# Designing a minibinder against a DUF3828 domain-containing protein

The binder covers a surface of beta strands and adjoining loops on a DUF3828 domain-containing protein from Pectobacteriaceae. Leucine, valine and phenylalanine side chains lie there alongside charged ones.

Target sequence: MPGGMEVDTPLACIKHYFAEMKALDDLYLPLPEDKDEMHARLEKMTPRRAEIYQKYWCRNDDYWLDNSYGGTSKYTFDDGMLIESGENFNDAVFIVIRRREYNMERRELWLFALTDDGWKIADLLIFDEQ

Starting binder, a helical design of 72 residues: SETLKEAAEEYLGLDEEELEEFKDELRKFARKNPGDKKKVFSYIKKQVRKYTDLDDIEVFAVAMMLYYLITQ

Modelled complex:
């Protein structure tokens, strides 16, 4: 919208990140079983994931924090996953989401920082529950 | 928040009792500086830097969690 900027929030940041990662995953997953075709597809996916990572994360040199490939995309954000969030001065908040994977509940703590380019993901901690 | 407590313990390398003692020292500083949120936040960042090897992004994130935990 010309003339106005919507205030980005940490929740909007993670939702946009999930949406872009899901859209990318849907183009390329599941990976083929043939080793050569798999590697060729990964060569295409990796730089595009890196572009998304740089757009949404404070650090753009450590893709291992949220780097996994499954048979289907893990990046579906459902509002029911949100179990906790909090605010400080400038909405520099955390977001805790929960999801069930296989036989385990996982709590994921997403931390955010306000940068010159808006809210970005600062860190991710994963806590498995039994 | 149990999740925030667990995260703080991991970042600071503290157990539950040590974290509570750390938070109590932060609360003492906050009580001495009522209403001065920026001063309290700066102090928390200083304390995190003093006792950890975290980088600036991690210090910011941990300080925000601690600020939230001591103001609940």
């Amino acid at each position: 919208m010309p003339g106005g900027m919507e205030v980005d929030t940490p929740l909007a940041c993670i939702k946009h990140y999930f949406a872009e990662m899901k859209a990318l995953d849907d183009l390329y997953l599941p990976l083929p079983e043939d080793k050569d075709e798999m590697h060729a597809r990964l060569e295409k996916m990796t730089p595009r994931r890196a572009e998304i990572y740089q757009k949404y994360w404070c650090r753009n040199d450590d893709y291992w924090l949220d780097n996994s490939y499954g048979g289907t995309s893990k990046y579906t954000f459902d509002d029911g996953m949100l179990i906790e969030s909090g605010e400080n001065f400038n909405d520099a908040v955390f977001i805790v989401i929960r999801r069930r994977e296989y036989n385990m509940e996982r709590r994921e703590l997403w931390l955010f920082a306000l940068t010159d380019d808006g809210w970005k993901i600062a860190d991710l901690l994963i806590f498995d529950e039994q | 928040s149990e999740t925030l407590k667990e995260a703080a313990e991991e970042y600071l390398g503290l157990d539950e009792e040590e974290l509570e003692e750390f938070k109590d020292e932060l609360r003492k500083f906050a009580r001495k500086n009522p209403g001065d949120k920026k001063k309290v936040f700066s102090y928390i960042k200083k304390q995190v830097r003093k006792y950890t090897d975290l980088d600036d992004i991690e210090v910011f994130a941990v300080a925000m969690m601690l600020y939230y935990l001591i103001t609940q």

The binder meets this surface mainly through helices 1, 3 and 4. All structures and binding effects described here are predicted, and none has been measured. Each mutant is made from the best design so far and compared with it.

## 1. S1T and E6H

What consequence do S1T and E6H have for binding?

Result: Predicted binding becomes much weaker. In the starting binder, N-terminal Ser1 hydrogen-bonds to target Glu84, while Glu6 in helix 1 forms a salt bridge with target Arg107 and rests against Phe127. The mutant cannot be placed reliably. Histidine is mostly neutral, so losing the charge pair is one possible cause.

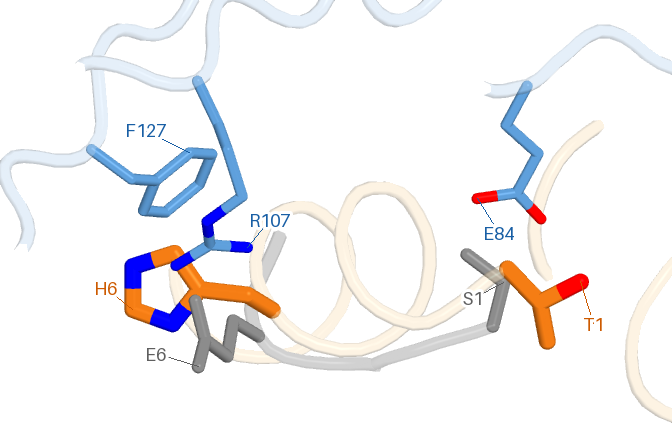
S1T and E6H overlaid on the earlier pose, with old side chains gray, new ones orange, and target Glu84, Arg107 and Phe127 blue. Dashes in these pictures mark polar contacts in a single prediction; the text follows the consensus of the predictions, so the two can differ.

## 2. T3V and E6W

Do T3V and E6W leave the design binding better or worse?

Result: Worse, by prediction. Thr3 in binder helix 1 touches target Val96 and Phe127 and hydrogen-bonds to Arg107. Valine lacks threonine's hydroxyl and tryptophan lacks glutamate's charge, so both polar links to that arginine may be lost, though there is no dependable model to confirm it.

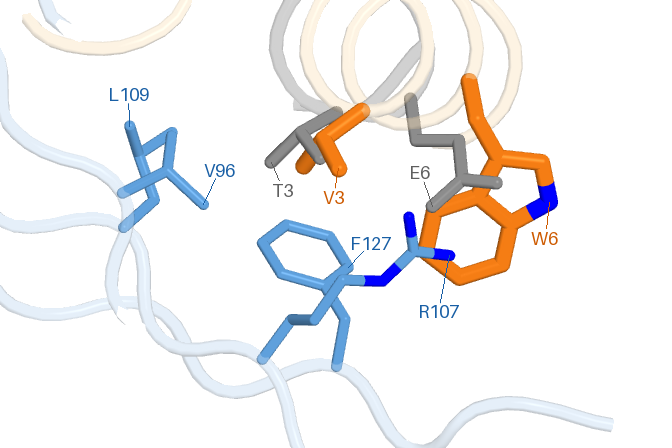
T3V and E6W beside target Val96, Arg107, Leu109 and Phe127.

## 3. T3Y and A7M

Would T3Y and A7M compromise the binder's hold?

Result: Yes, the expected loss is large. Binder Thr3 and Ala7 are small helix 1 residues lying against target Phe127. Their bulkier replacements may crowd the helix away from the strands, but where the mutant sits is uncertain.

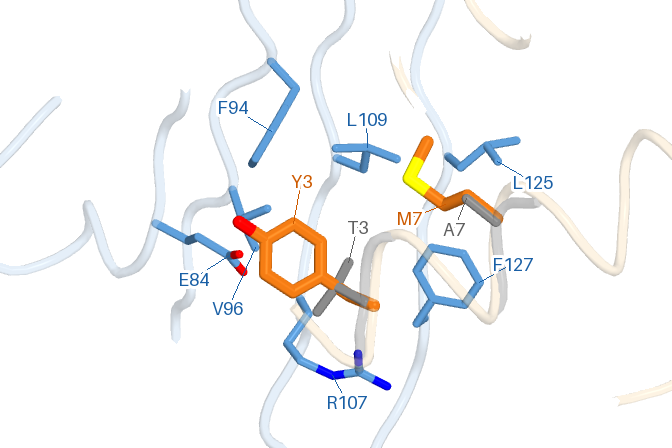
T3Y and A7M overlaid on the earlier pose, near target Val96, Arg107, Leu125 and Phe127.

## 4. S1K and T3Q

What do S1K and T3Q do to binding?

Result: Computed binding becomes far weaker, and the starting design stays. Binder Ser1 and Thr3 make hydrogen bonds to target Glu84 and Arg107, respectively. Lysine and glutamine could do likewise in principle, but may be too long for the spacing. No trustworthy arrangement of the complex emerges.

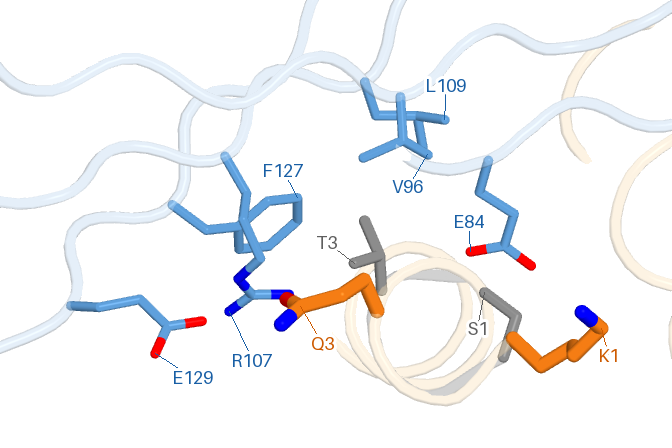
S1K and T3Q overlaid on the earlier pose, near target Glu84, Val96, Arg107 and Phe127.

## 5. A61K and M65I

Is binding better or worse with A61K and M65I?

Result: Far better in the prediction, and both mutations are carried forward. In binder helix 4, Ala61 touches target Leu111. Lys61 keeps that contact, reaches target Ala122 and forms a salt bridge with Asp123. Lysine seems suited here because its hydrocarbon stem can cross a nonpolar patch and deliver a positive charge beyond it. One turn along, Ile65 retains methionine's contact with target Leu111 and adds Leu125.

The binder also shifts. Its Leu4 leaves target Phe94 for Leu125 and Phe127, its Lys37 meets target Glu87, and its Thr3 releases target Val96 and Arg107. The gain belongs to the pair, since neither mutation is tested alone.

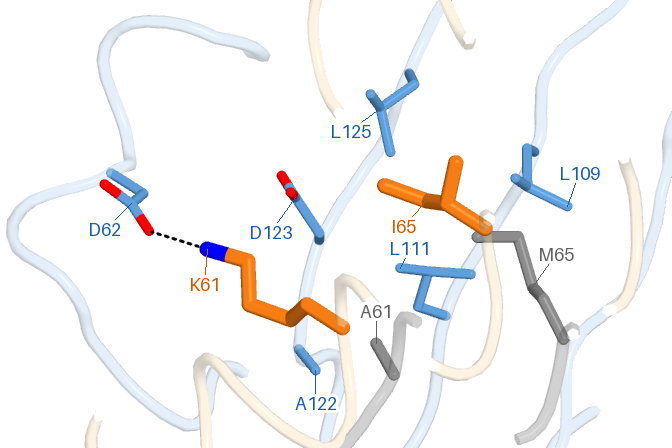
A61K and M65I beside target Leu111, Ala122, Asp123 and Leu125.

## 6. K37R and F41W

Are K37R and F41W likely to loosen the binder's grip?

Result: Yes, the modelled grip loosens greatly. In binder helix 3, Arg37 preserves the salt bridge to target Glu87, and Trp41 stays against target Phe89 and Ala92 while adding a hydrogen bond to Asp91. Elsewhere, binder Lys38 and Met64 lose target Asn90 and Val93, respectively, and binder Ile57 trades target Cys58 for Arg59. These modest changes do not readily explain so large a drop.

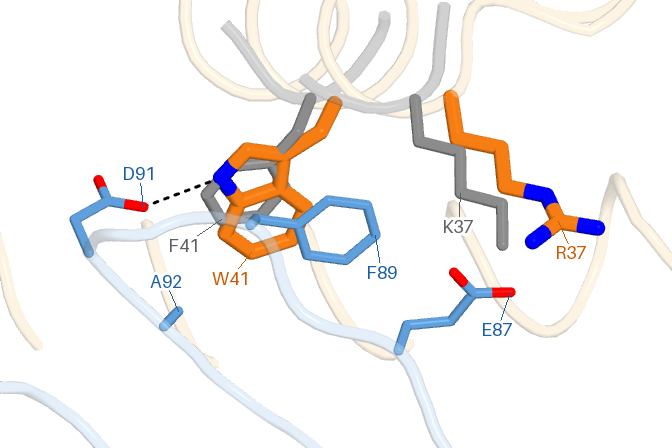
K37R and F41W beside target Glu87, Phe89, Asp91 and Ala92.

## 7. K45I and K61R

How do K45I and K61R affect binding?

Result: Binding is predicted to become much weaker. Binder Lys45, in helix 3, pairs with target Asp91, as binder Lys61 does with target Asp123. Isoleucine cannot form a salt bridge, and arginine keeps the charge but may fit differently. Without a reliable structure, both explanations remain open.

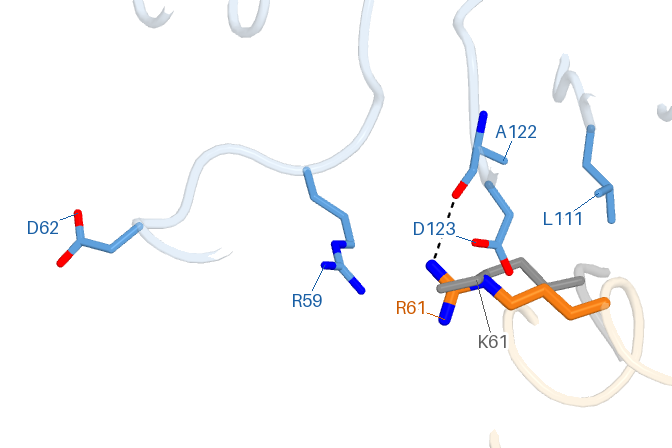
K61R beside target Leu111, Ala122 and Asp123.

## 8. F60S and K61A

With F60S and K61A, does the mutant bind more or less tightly than the best design so far?

Result: Far less tightly, as computed. In binder helix 4, Phe60 lies against target Asp91 and Ala92, whereas Ser60 makes no lasting contact. Ala61 keeps only target Leu111, losing the salt bridge. The binder shifts, and its Thr3 and Leu4 recover contacts seen in the starting design. Because Ile65 is still present, this suggests that Lys61 helps set the binder's position, although F60S may share in the loss.

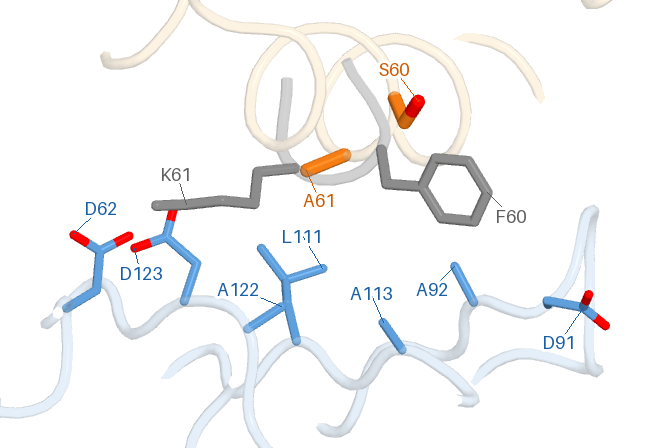
F60S and K61A beside target Asp91, Ala92, Leu111 and Asp123.

## 9. L4A and K61P

Would L4A and K61P undermine the hold on the target?

Result: Yes, severely, according to the prediction. Binder Leu4 nestles among target Leu109, Leu125 and Phe127, a space alanine would fill poorly. Proline removes the charge that pairs with target Asp123 and may distort helix 4. These are inferences, as the mutant finds no clear placement.

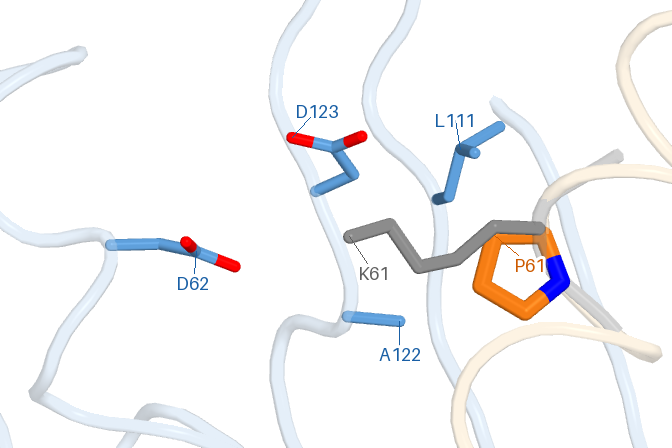
K61P overlaid on the earlier pose, near target Leu111, Ala122 and Asp123.

## 10. S1M and K50E

What happens to binding with S1M and K50E?

Result: Modelled binding becomes far weaker, and the binder's position is unresolved. Beforehand, binder Ser1 only grazes target Phe127 and Asp128, and Lys50 in binder helix 3 has no consistent partner on the target. The contacts do not explain this outcome.

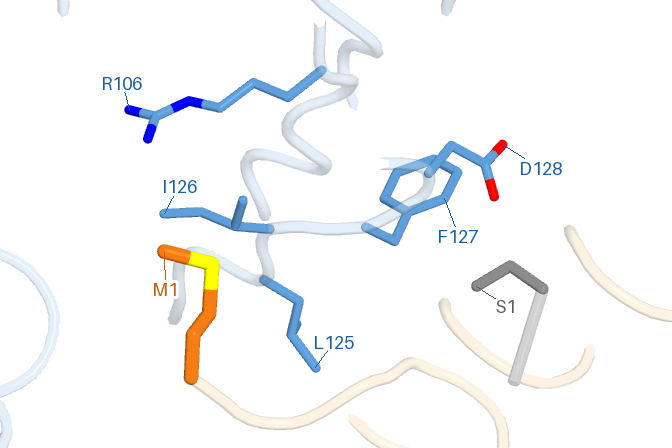
S1M overlaid on the earlier pose, near target Ile126, Phe127 and Asp128.

## 11. D55K and M64L

Does the design bind better or worse with D55K and M64L?

Result: Far worse, by prediction. Asp55, in a binder loop, forms a salt bridge with target Arg59, which lysine would probably repel. Met64 in binder helix 4 fits against target Ala92, Val93, Phe94 and Leu111, where shorter, branched leucine may adapt less well. The mutant complex is too uncertain to check either idea.

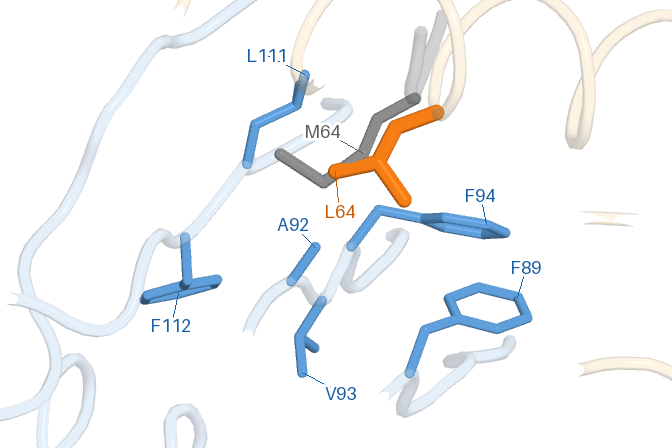
M64L beside target Ala92, Val93, Phe94 and Leu111.

## 12. A7T and F60L

Would A7T and F60L compromise the binder's hold?

Result: Unlikely; the hold is predicted to tighten, and both mutations are carried forward. Binder Thr7, like alanine before it, just brushes target Leu125. Leu60 lightly touches target Asp91, Ala92 and Ala113, where phenylalanine sits firmly against the first two. Binder Ile57 gains contact with target Arg59. A smaller residue at position 60 may let helix 4 settle, but neither mutation can be credited alone.

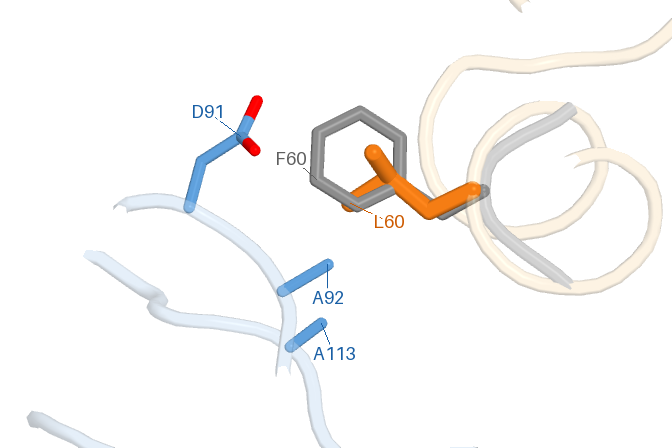
F60L beside target Asp91, Ala92 and Ala113.

## 13. I65M and Y68H

What consequence do I65M and Y68H have for binding?

Result: Predicted binding becomes much weaker. Tyr68 in binder helix 4 lies against target Phe94, Val96 and Phe127, which the smaller, more polar histidine hardly reaches. Met65 still meets target Leu111 and Leu125, but binder Lys61 loses its contact with Leu111. Poorer coverage of this hydrophobic surface is a plausible cause.

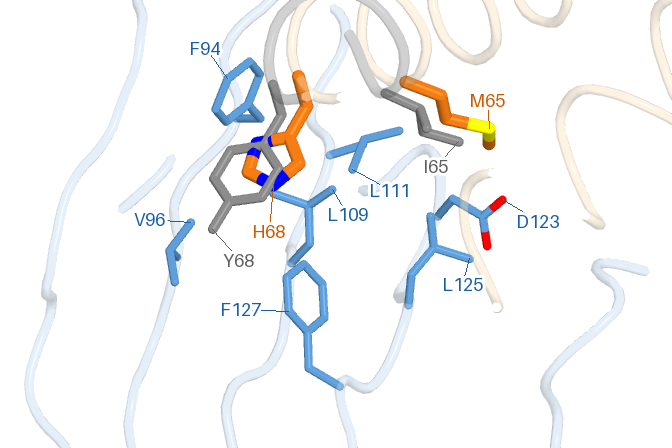
I65M and Y68H beside target Phe94, Val96, Leu111, Leu125 and Phe127.

## 14. I57M and Y68D

Do I57M and Y68D leave binding better or worse?

Result: Far worse in the computation, with no convincing placement. Ile57 in binder helix 4 rests on target Cys58 and Arg59, and flexible methionine may sit there less securely. Aspartate at position 68 would replace an aromatic ring with a charge beside nonpolar target residues, which is usually costly.

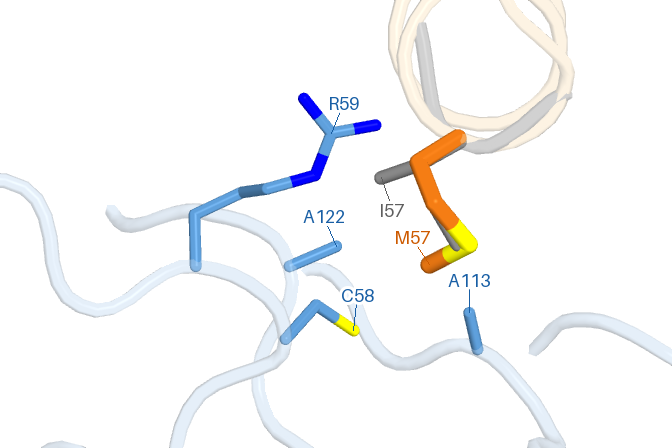
I57M overlaid on the earlier pose, near target Cys58, Arg59, Ala113 and Ala122.

## 15. K61V and Y68S

Are K61V and Y68S likely to weaken the hold?

Result: Yes, the expected weakening is large. Valine cannot replace the salt bridge from binder Lys61 to target Asp123, and serine is probably too small to span target Phe94, Val96 and Phe127 as tyrosine does. The mutant's own contacts cannot be established.

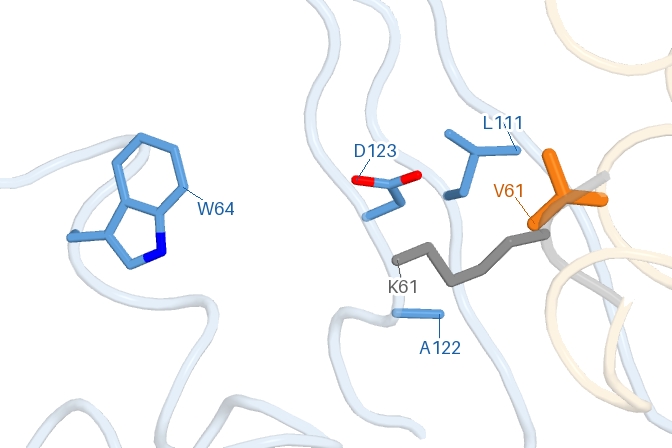
K61V beside target Trp64, Leu111, Ala122 and Asp123.

## 16. Y11R and I65M

How does binding respond to Y11R and I65M?

Result: Computed binding becomes weaker. Tyr11 in binder helix 1 has no stable target contact in the best design so far, while Arg11 forms a salt bridge with target Asp123. Met65 keeps target Leu125 but loses Leu111. With binder Lys61 already serving that aspartate, the new bridge may add too little to offset the lost packing.

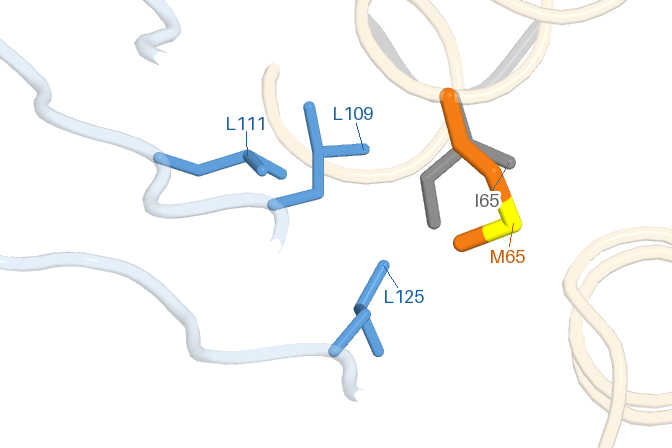
I65M beside target Leu109, Leu111 and Leu125.

## 17. S1A and L60V

Is binding better or worse after S1A and L60V?

Result: Worse, as modelled. Binder Ser1 now rests against target Phe127, whereas Ala1 only skims it and Asp128. Val60 retains a faint contact with target Ala92 but falls short of Asp91 and Ala113. Both replacements may be too small to maintain these peripheral contacts.

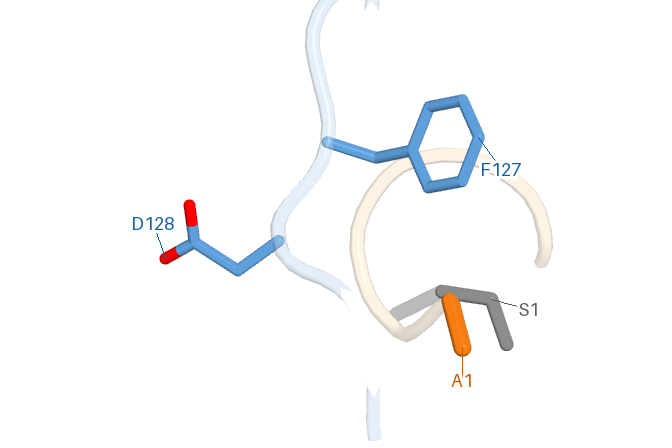
S1A beside target Phe127 and Asp128.

## 18. L60T and M64H

Would L60T and M64H compromise the binder's grip?

Result: Yes, the predicted grip is far weaker. Both mutations make binder helix 4 more polar. Threonine replaces a leucine in light contact with target Asp91, Ala92 and Ala113, and histidine may suit target Val93, Phe94 and Leu111 less well than pliable, nonpolar methionine. No reliable complex is available to show this.

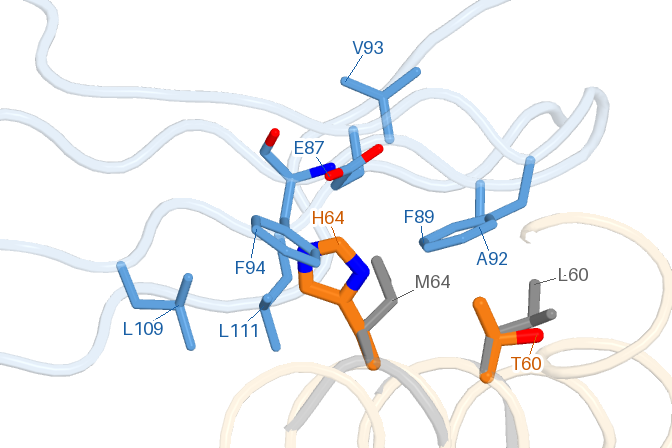
L60T and M64H overlaid on the earlier pose, near target Ala92, Val93, Phe94 and Leu111.

## The final design

The best design overall is mutant 12, which carries A7T, F60L, A61K and M65I. It is predicted to bind far better than the starting design, and its interface is modelled with confidence.

Final sequence: SETLKETAEEYLGLDEEELEEFKDELRKFARKNPGDKKKVFSYIKKQVRKYTDLDDIEVLKVAMILYYLITQ

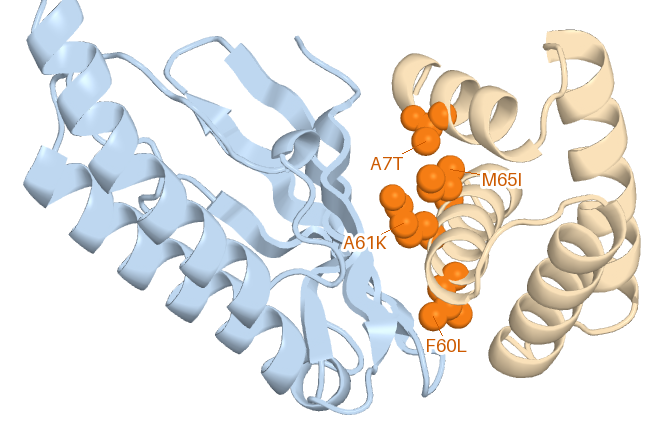
The final complex, with the target pale blue, the binder pale orange and the side chains that differ from the start as orange spheres.

## What this target wants from a binder

The predictions favor a hydrophobic face on helix 4 laid across the target's strands. Binder position 64 suits a flexible methionine against target Phe94 and Leu111, position 65 a branched isoleucine over target Leu111 and Leu125, and position 68 a large aromatic ring beside target Phe94, Val96 and Phe127. Binder Leu4 extends this face, binder Phe41 and Tyr67 cover target Phe89, and binder Ile57 meets the target loop at Cys58 and Arg59. Medium-sized leucine appears to suit binder position 60.

Around that core, the predictions favor complementary charges: binder Lys61 with target Asp123, binder Lys37 with target Glu87, binder Lys45 with target Asp91, and binder Asp55 with target Arg59.

Because every mutant changes two residues, preferences at single positions remain inferences. With that limit, the predictions argue against replacing binder Lys61, removing or reversing paired charges, putting small or more polar residues at positions 4, 64 or 68, and enlarging positions 37 and 41 together. They also caution against adding a hydrogen bond or salt bridge at the expense of existing packing.